Mutating a nanobody against the rice protein Os07g0647600

The target was Os07g0647600 from Oryza sativa subsp. japonica, or possibly one domain of it: MSQTQCSKVVRGRGRNKRKWTADEDEELVKALCEVSLDPRFKVEGGGFKNCYSQGIENILAQRLPGRGIRSSPHVDSRLKVLKRKYYAIKDMLALPRFSWDGMRKMIQCEKELYDAHCKDHPRAKSLYGIPFPYFDTFDVIYGKDRTGREEEELSAPW

The starting binder was a nanobody of 125 residues: QVQLVESGGGSVQAGGSLRLSCAASGSISSFYLVGWFRQAPGKEREGVAALIISIGRTYYANSVKGRFTVSLDNAKNTVYLQMNSLKPEDTALYYCAATKLLNLRILSPELYDYWGQGTQVTVSA

This is the structural model for those sequences.
């Protein structure tokens, strides 16, 4: 493990929707979690170096050989989709009467409130009654205190 | 039907420590959040600490930060509250509570559906 490839970034645009299977998504998210803990792919302040999706490609090539999954555009595009779902859920949880059902892995709220929210927030669409099993993992990776420090989120009085 | 039973309460002088336990009769992993609440006489129940079971993230009321620590032992189906540097203001009936839900109001009693009977903590000056 002599050198990282973080200085050589392969740019791509996540525009083409490769179909991802459930087992591919699962391995992608596991790989993201592993890379999030690897200092070679992290910058000061806890973000990712630009080459982190190459690290994920390398992991997926080993665990899912023959699938043709490339860091650009495949990994980058799929992570963007999953990350958008995570943030849409997180934004809804800051609102009154929205909750996360941690067992069913889905938003809990009145349908009418959800529909009203989606009129102004199109990225929240297609989440009602649909599990997002990666919420916890994404919250660890993209939450404020993933290093084990206490989270200072206090209840808002609503 | 999971029941929560608190233990470890008692009397201690200011500056002392106590460790509360909350045993679940079923799997604690059937919940998403577990938390500790307290109610002093004549006051409303308030959140003290909470923990997301699956990832171990913790939350604390400002009044107890740095003094109290919530933790989980999955093998024993038990949640702990380590209370250090106790003050007379910490005197209250302490409750363990759990829920399958998450929202921004993590320390609000209204989020929690399952409650223990409480254990008394008394801190003398």
């Amino acid at each position: 493990m002599s050198q990282t490839q973080c200085s050589k970034v392969v740019r791509g645009r996540g525009r083409n929707k490769r179909k991802w299977t459930a087992d591919e998504d699962e391995e992608l998210v596991k790989a993201l979690c592993e890379v999030s803990l690897d200092p070679r792919f992290k910058v000061e302040g806890g973000g990712f170096k630009n080459c982190y999706s190459q690290g994920i490609e390398n992991i997926l090539a080993q665990r899912l050989p023959g699938r043709g999954i490339r860091s650009s555009p495949h990994v980058d595009s799929r992570l963007k989709v999953l990350k958008r779902k995570y943030y849409a859920i997180k934004d809804m949880l800051a609102l009154p009467r929205f909750s996360w059902d941690g067992m069913r892995k889905m938003i809990q709220c009145e349908k009418e409130l959800y529909d009203a929210h989606c009129k102004d927030h199109p990225r929240a669409k297609s989440l009602y009654g649909i599990p997002f099993p990666y919420f916890d993992t994404f919250d660890v990776i993209y939450g404020k205190d993933r290093t084990g420090r206490e989270e200072e989120e206090l209840s808002a009085p609503w | 039907q999971v029941q929560l039973v608190e233990s470890g309460g008692g009397s201690v002088q200011a500056g002392g420590s106590l460790r509360l336990s909350c045993a679940a009769s079923g799997s604690i992993s059937s919940f998403y959040l577990v938390g500790w609440f307290r109610q002093a006489p004549g006051k409303e129940r308030e959140g003290v600490a909470a923990l997301i079971i699956s990832i171990g993230r913790t939350y604390y009321a400002n009044s107890v930060k740095g003094r109290f620590t919530v933790s989980l032992d999955n093998a024993k189906n038990t949640v702990y509250l380590q209370m250090n540097s106790l003050k007379p203001e910490d005197t209250a009936l302490y409750y363990c509570a759990a829920t399958k839900l998450l929202n921004l109001r993590i320390l609000s009693p209204e989020l929690y559906d399952y409650w223990g009977q409480g254990t008394q903590v008394t801190v003398s000056a």

The site had two main parts. The binder's CDR3 loop ran along the target strand Ser99 to Asp101, making backbone hydrogen bonds to target Trp100, Gly102 and the helical Leu93. CDR1 and CDR2 met an acidic helix, where binder Tyr32 and Ser54 hydrogen-bonded to target Asp136 and binder Arg57 formed a salt bridge with target Asp139. Numbering runs sequentially along each chain and follows no antibody scheme.

All structures and changes in binding here were computed, not measured. A script chose each mutation and applied it to the best design so far, called the reference.

1. G56R, applied to the starting binder, was predicted to yield a far looser binder. Gly56 in CDR2 had no lasting contact with the target, yet with arginine there the complex could not be modelled reliably. Contacts do not explain this, though glycine may allow a loop shape that other residues resist.

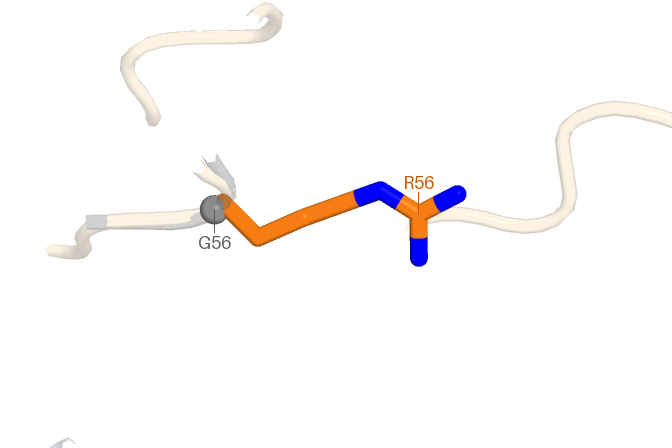
G56R is laid onto the reference pose with the old side chain in gray and the new one in orange, while target residues, blue in close-ups, are too distant to appear. Dashes in these pictures mark polar contacts in a single prediction; some don't hold up in repeat predictions, and the text doesn't count them.

2. F31L in CDR1 strongly disfavored predicted binding. Binder Phe31 had only grazed target Met103, but the leucine variant found no convincing placement. So faint a contact hardly accounts for the loss, and the ring may instead have helped organize the loop.

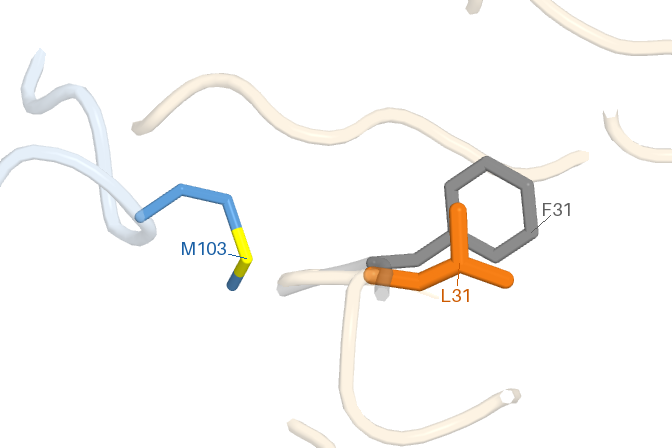
F31L is overlaid on the reference pose beside target Met103.

3. Our model estimated that L101R greatly diminished binding. Leu101 in CDR3 had rested against target Ser99 and Asp101, and arginine left the binding mode uncertain. A nearby aspartate might look like an invitation for a positive charge, but leucine's nonpolar fit against the strand apparently mattered more.

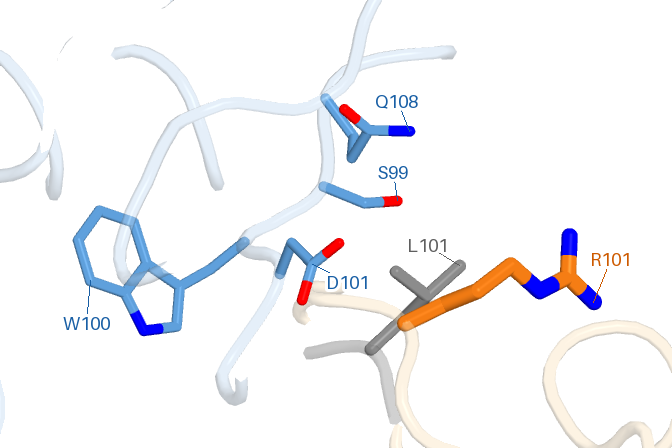
L101R is laid onto the reference pose with target Ser99, Trp100, Asp101 and Gln108.

4. The L101Y variant was predicted to be much less able to bind the target. Leucine's packing on target Ser99 and Asp101 gave way to a poorly defined complex. Tyrosine offers plenty of packing surface, but its rigid ring was perhaps too bulky here.

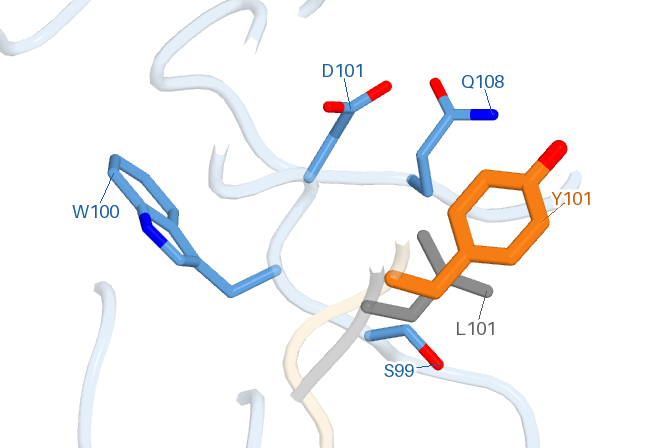
L101Y is superimposed on the reference pose near target Ser99, Trp100, Asp101 and Gln108.

5. In the model, the K100D variant seemed to bind far less strongly than the reference. Lys100 in CDR3 had shared a backbone hydrogen bond with target Gly102 and leaned on Met103. Aspartate gave no dependable pose, possibly because a short acid packs poorly on methionine and would be repelled by target Asp101.

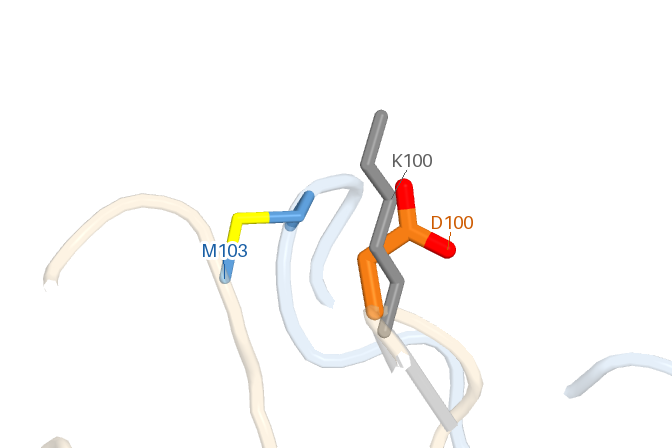
K100D is placed on the reference pose next to target Met103.

6. L101G yielded what was predicted to be a much looser binder. Glycine removed the side chain that had covered target Ser99 and Asp101, and no clear docking emerged. Lost packing and a floppier CDR3 backbone could both have contributed.

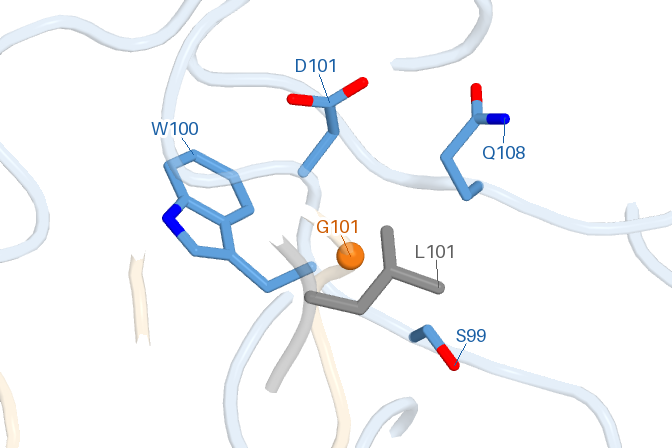
L101G is overlaid on the reference pose with target Ser99, Trp100, Asp101 and Gln108.

7. R57P in CDR2 heavily disfavored computed binding. Although close to the like charge of target Lys90, binder Arg57 had held target Asp139 by a salt bridge and a hydrogen bond to its backbone. Proline can supply neither and also constrains the loop, which may be why the variant had no reliable pose.

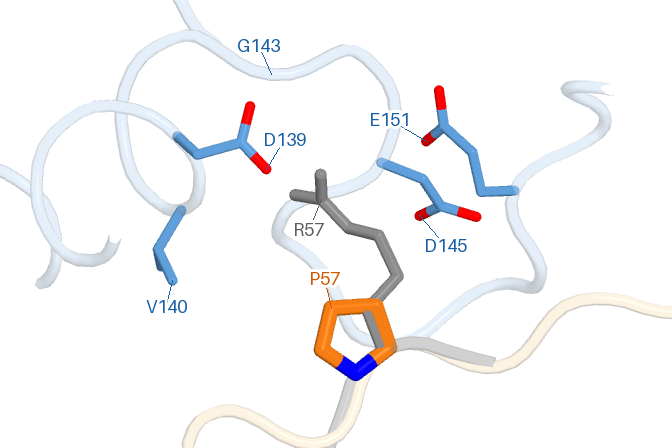
R57P is laid onto the reference pose among target Asp139, Val140, Gly143, Asp145 and Glu151.

8. Our model estimated that R57Y sharply diminished binding. Tyrosine kept a large side chain capable of hydrogen bonding, but the complex was again unresolved. Together with the proline result, this suggested that arginine's charge pairing with target Asp139 was hard to replace.

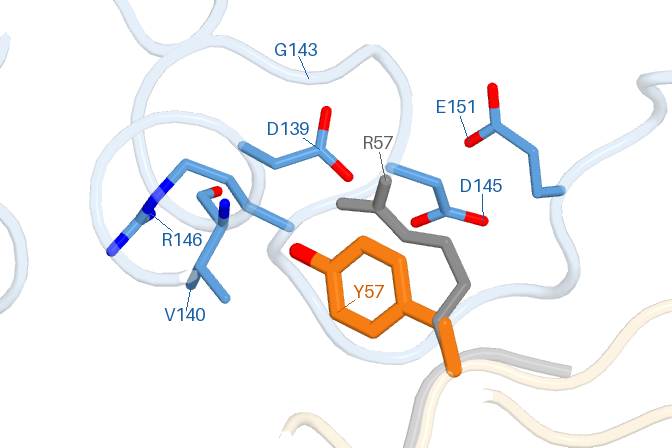
R57Y is superimposed on the reference pose near target residues including Asp139, Val140, Arg146 and Glu151.

9. The L107P variant was expected to be far less able to bind. Leu107 in CDR3 had no consistent target contact in the reference, so no lost interaction explains why the variant could not be placed with confidence. Proline may have distorted the loop that carried the strand contacts.

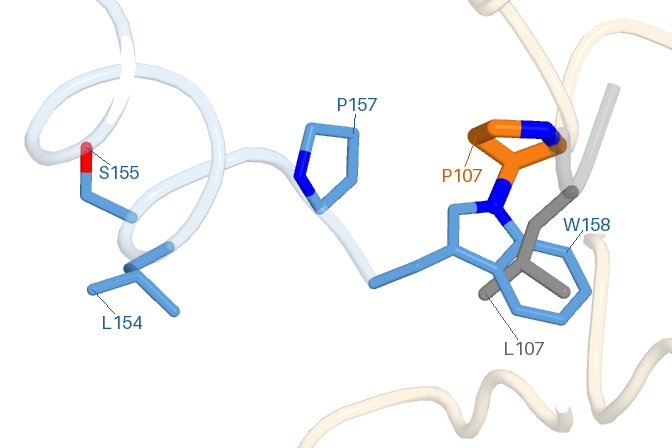
L107P is shown with target Leu154, Ser155, Pro157 and Trp158.

10. The K100H variant seemed, by prediction, to bind more strongly than the reference. Like lysine, histidine made the backbone hydrogen bond to target Gly102 and lay against Met103, while binder Leu104 lost its backbone bond to target Leu93. These contacts do not explain the gain, though a compact, mostly neutral ring may suit methionine better than either charge tried. K100H was carried forward as the new reference.

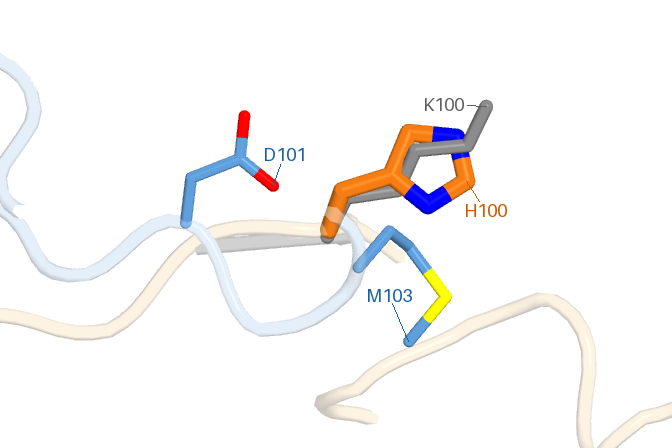
K100H is shown beside target Asp101 and Met103.

11. G56R, now applied to the K100H reference, yielded a looser binder in the prediction. Neither glycine nor arginine engaged the target steadily. A loss in both backgrounds supported the idea that glycine served the shape of CDR2.

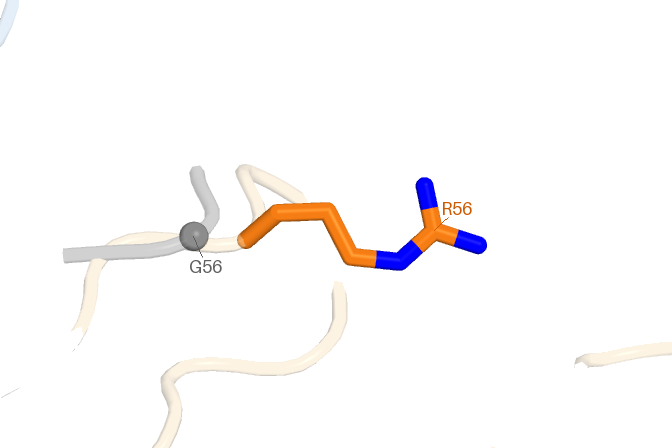
G56R is shown with no target residue near enough to draw.

12. L102Y in CDR3 favored predicted binding. In the reference, binder Leu102 had offered just a backbone hydrogen bond to target Trp100. Tyrosine kept it, nestled against target Leu93, Trp100 and Phe135, and hydrogen-bonded to Lys90. An aromatic ring with a polar tip plausibly suited this hydrophobic patch with a lysine at its edge. Nearby, binder Asn103 shifted its packing from target Ser99 to Leu93, and binder Leu104 regained its backbone bond to Leu93. K100H+L102Y became the reference.

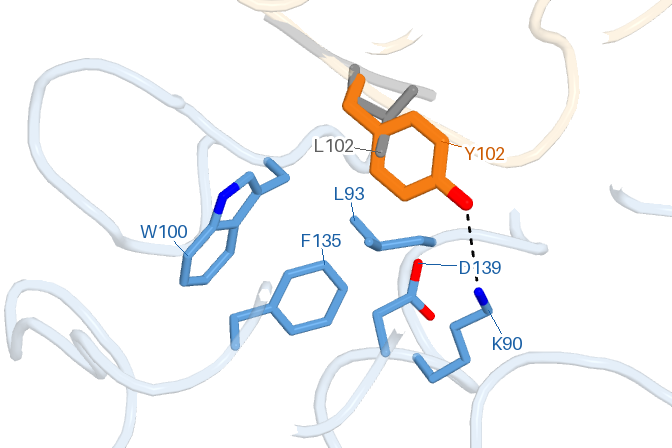
L102Y is shown among target Lys90, Leu93, Trp100, Phe135 and Asp139.

13. Our model estimated that Y32K severely diminished binding. Tyr32 in CDR1 had spanned both parts of the site, pressing on target Trp100, Gly102 and Asp136 and hydrogen-bonding to the last. Lysine exchanged all that for a salt bridge with Asp136. CDR2 suffered too: Ser54 and Ile55 lost their contacts with target Asp136, and Arg57 its bond to the backbone of target Asp139. The new charge pair apparently could not replace a ring that helped seat its neighbors.

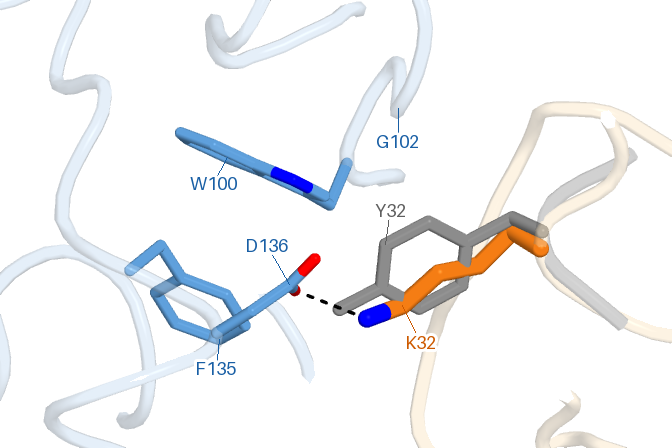
Y32K is shown with target Trp100, Gly102, Phe135 and Asp136.

14. L101V was predicted to leave the binder less able to bind. Where leucine had sat against target Ser99 and Asp101, valine only brushed them, along with Trp100 and Gln108. It was still hydrophobic, but probably too short to reach the surface properly.

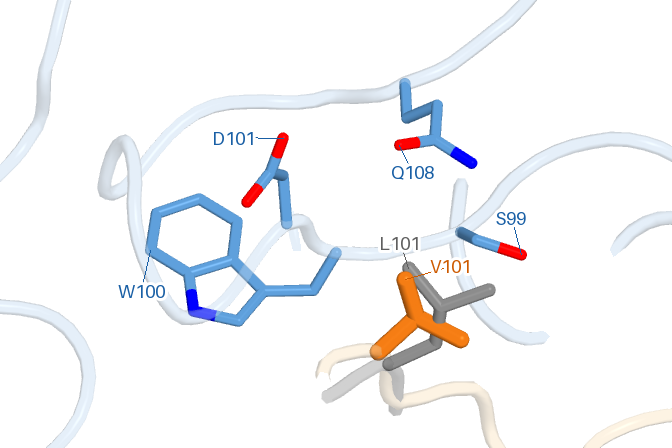
L101V is shown facing target Ser99, Trp100, Asp101 and Gln108.

15. The modelled L104N variant seemed to bind less strongly than the reference. Leu104 in CDR3 had lain across target Lys90, Leu93 and Ala94. Asparagine kept the backbone bond to Leu93 and the packing on Leu93 and Ala94, but lost Lys90, and binder Asn103 no longer rested on target Leu93. This helix face likely preferred the larger nonpolar side chain.

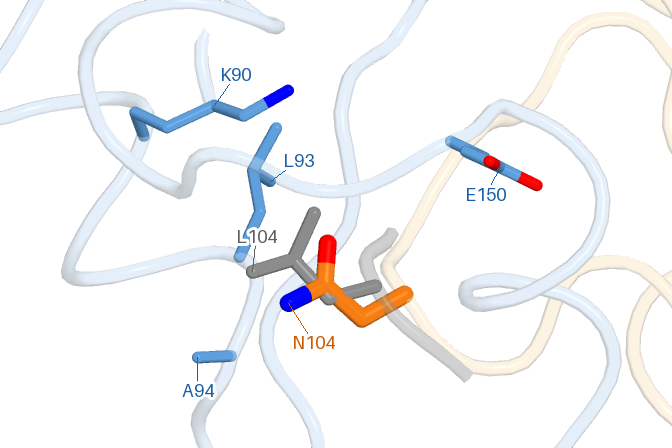
L104N is shown with target Lys90, Leu93, Ala94 and Glu150.

16. L101M yielded a binder predicted to be roughly equivalent to the reference. Methionine kept the contact with target Asp101 and traded Ser99 for Gln108, while binder Arg105 gained a hydrogen bond to the backbone of target Phe98. A flexible nonpolar chain near leucine's size appeared to be tolerated, but it brought no clear gain and was not kept.

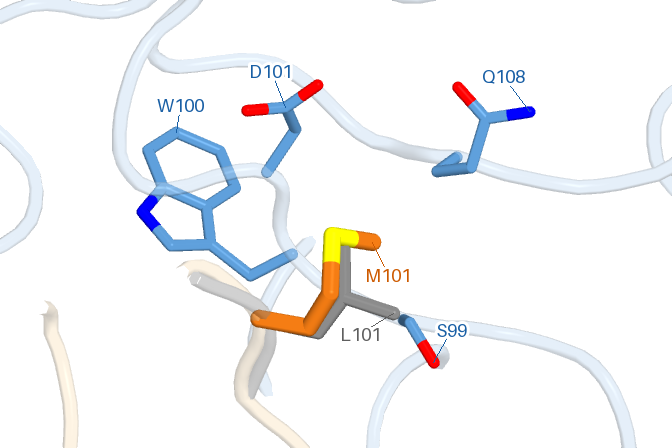
L101M is shown beside target Ser99, Trp100, Asp101 and Gln108.

17. Y102E in CDR3 strongly disfavored predicted binding. It removed the ring that had met target Leu93, Trp100 and Phe135, and no trustworthy pose remained. Glutamate could in principle pair with target Lys90, but putting a charge on that hydrophobic patch probably cost much more.

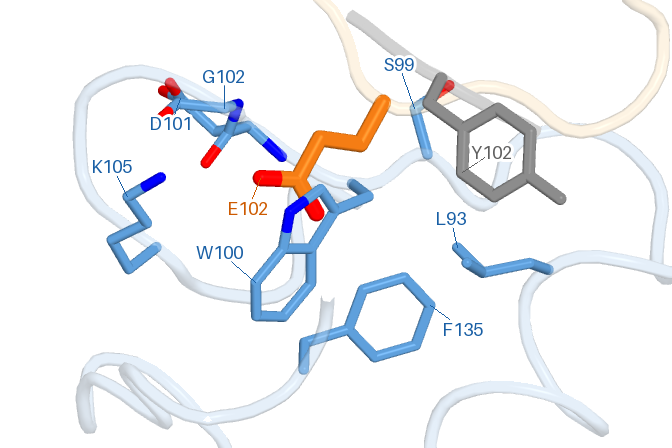
Y102E is laid onto the reference pose near target residues including Leu93, Trp100, Asp101 and Phe135.

The best design was K100H+L102Y, predicted to bind far better than the start through a confidently modelled interface: QVQLVESGGGSVQAGGSLRLSCAASGSISSFYLVGWFRQAPGKEREGVAALIISIGRTYYANSVKGRFTVSLDNAKNTVYLQMNSLKPEDTALYYCAATHLYNLRILSPELYDYWGQGTQVTVSA

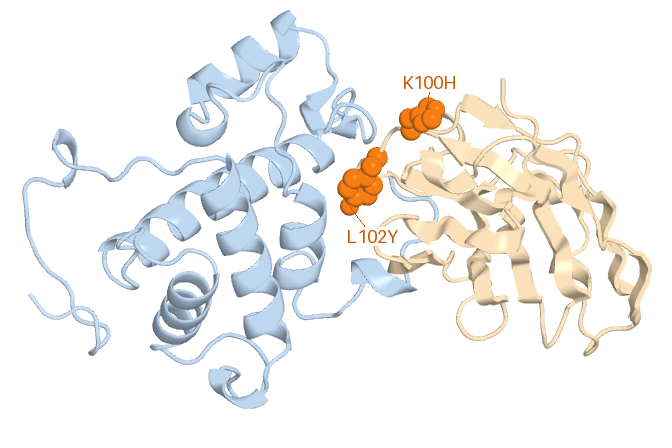
The final complex is shown with the target in pale blue, the binder in pale orange and the K100H+L102Y side chains as orange spheres.

Against this target, the predictions favored a CDR3 that made backbone hydrogen bonds to target Leu93, Trp100 and Gly102, supported by well-fitted side chains. On the binder, that meant histidine at 100 against target Met103, leucine or methionine at 101 over the strand, tyrosine at 102 in the hydrophobic patch, and leucine at 104 on the helix. At the acidic helix, they favored keeping binder Tyr32 on target Asp136 and binder Arg57 paired with target Asp139. Binder Ser54, Ile55 and Asn103 also made contacts but were never varied.

The predictions disfavored acids at binder positions 100 and 102, short, aromatic or charged replacements at 101, and trading packing for a salt bridge at 32. They also argued for leaving binder Phe31, Gly56 and Leu107 alone, although these began with little or no target contact. Leu107 rested on target Ser155 in the final design, and all three may have helped hold their loops in shape.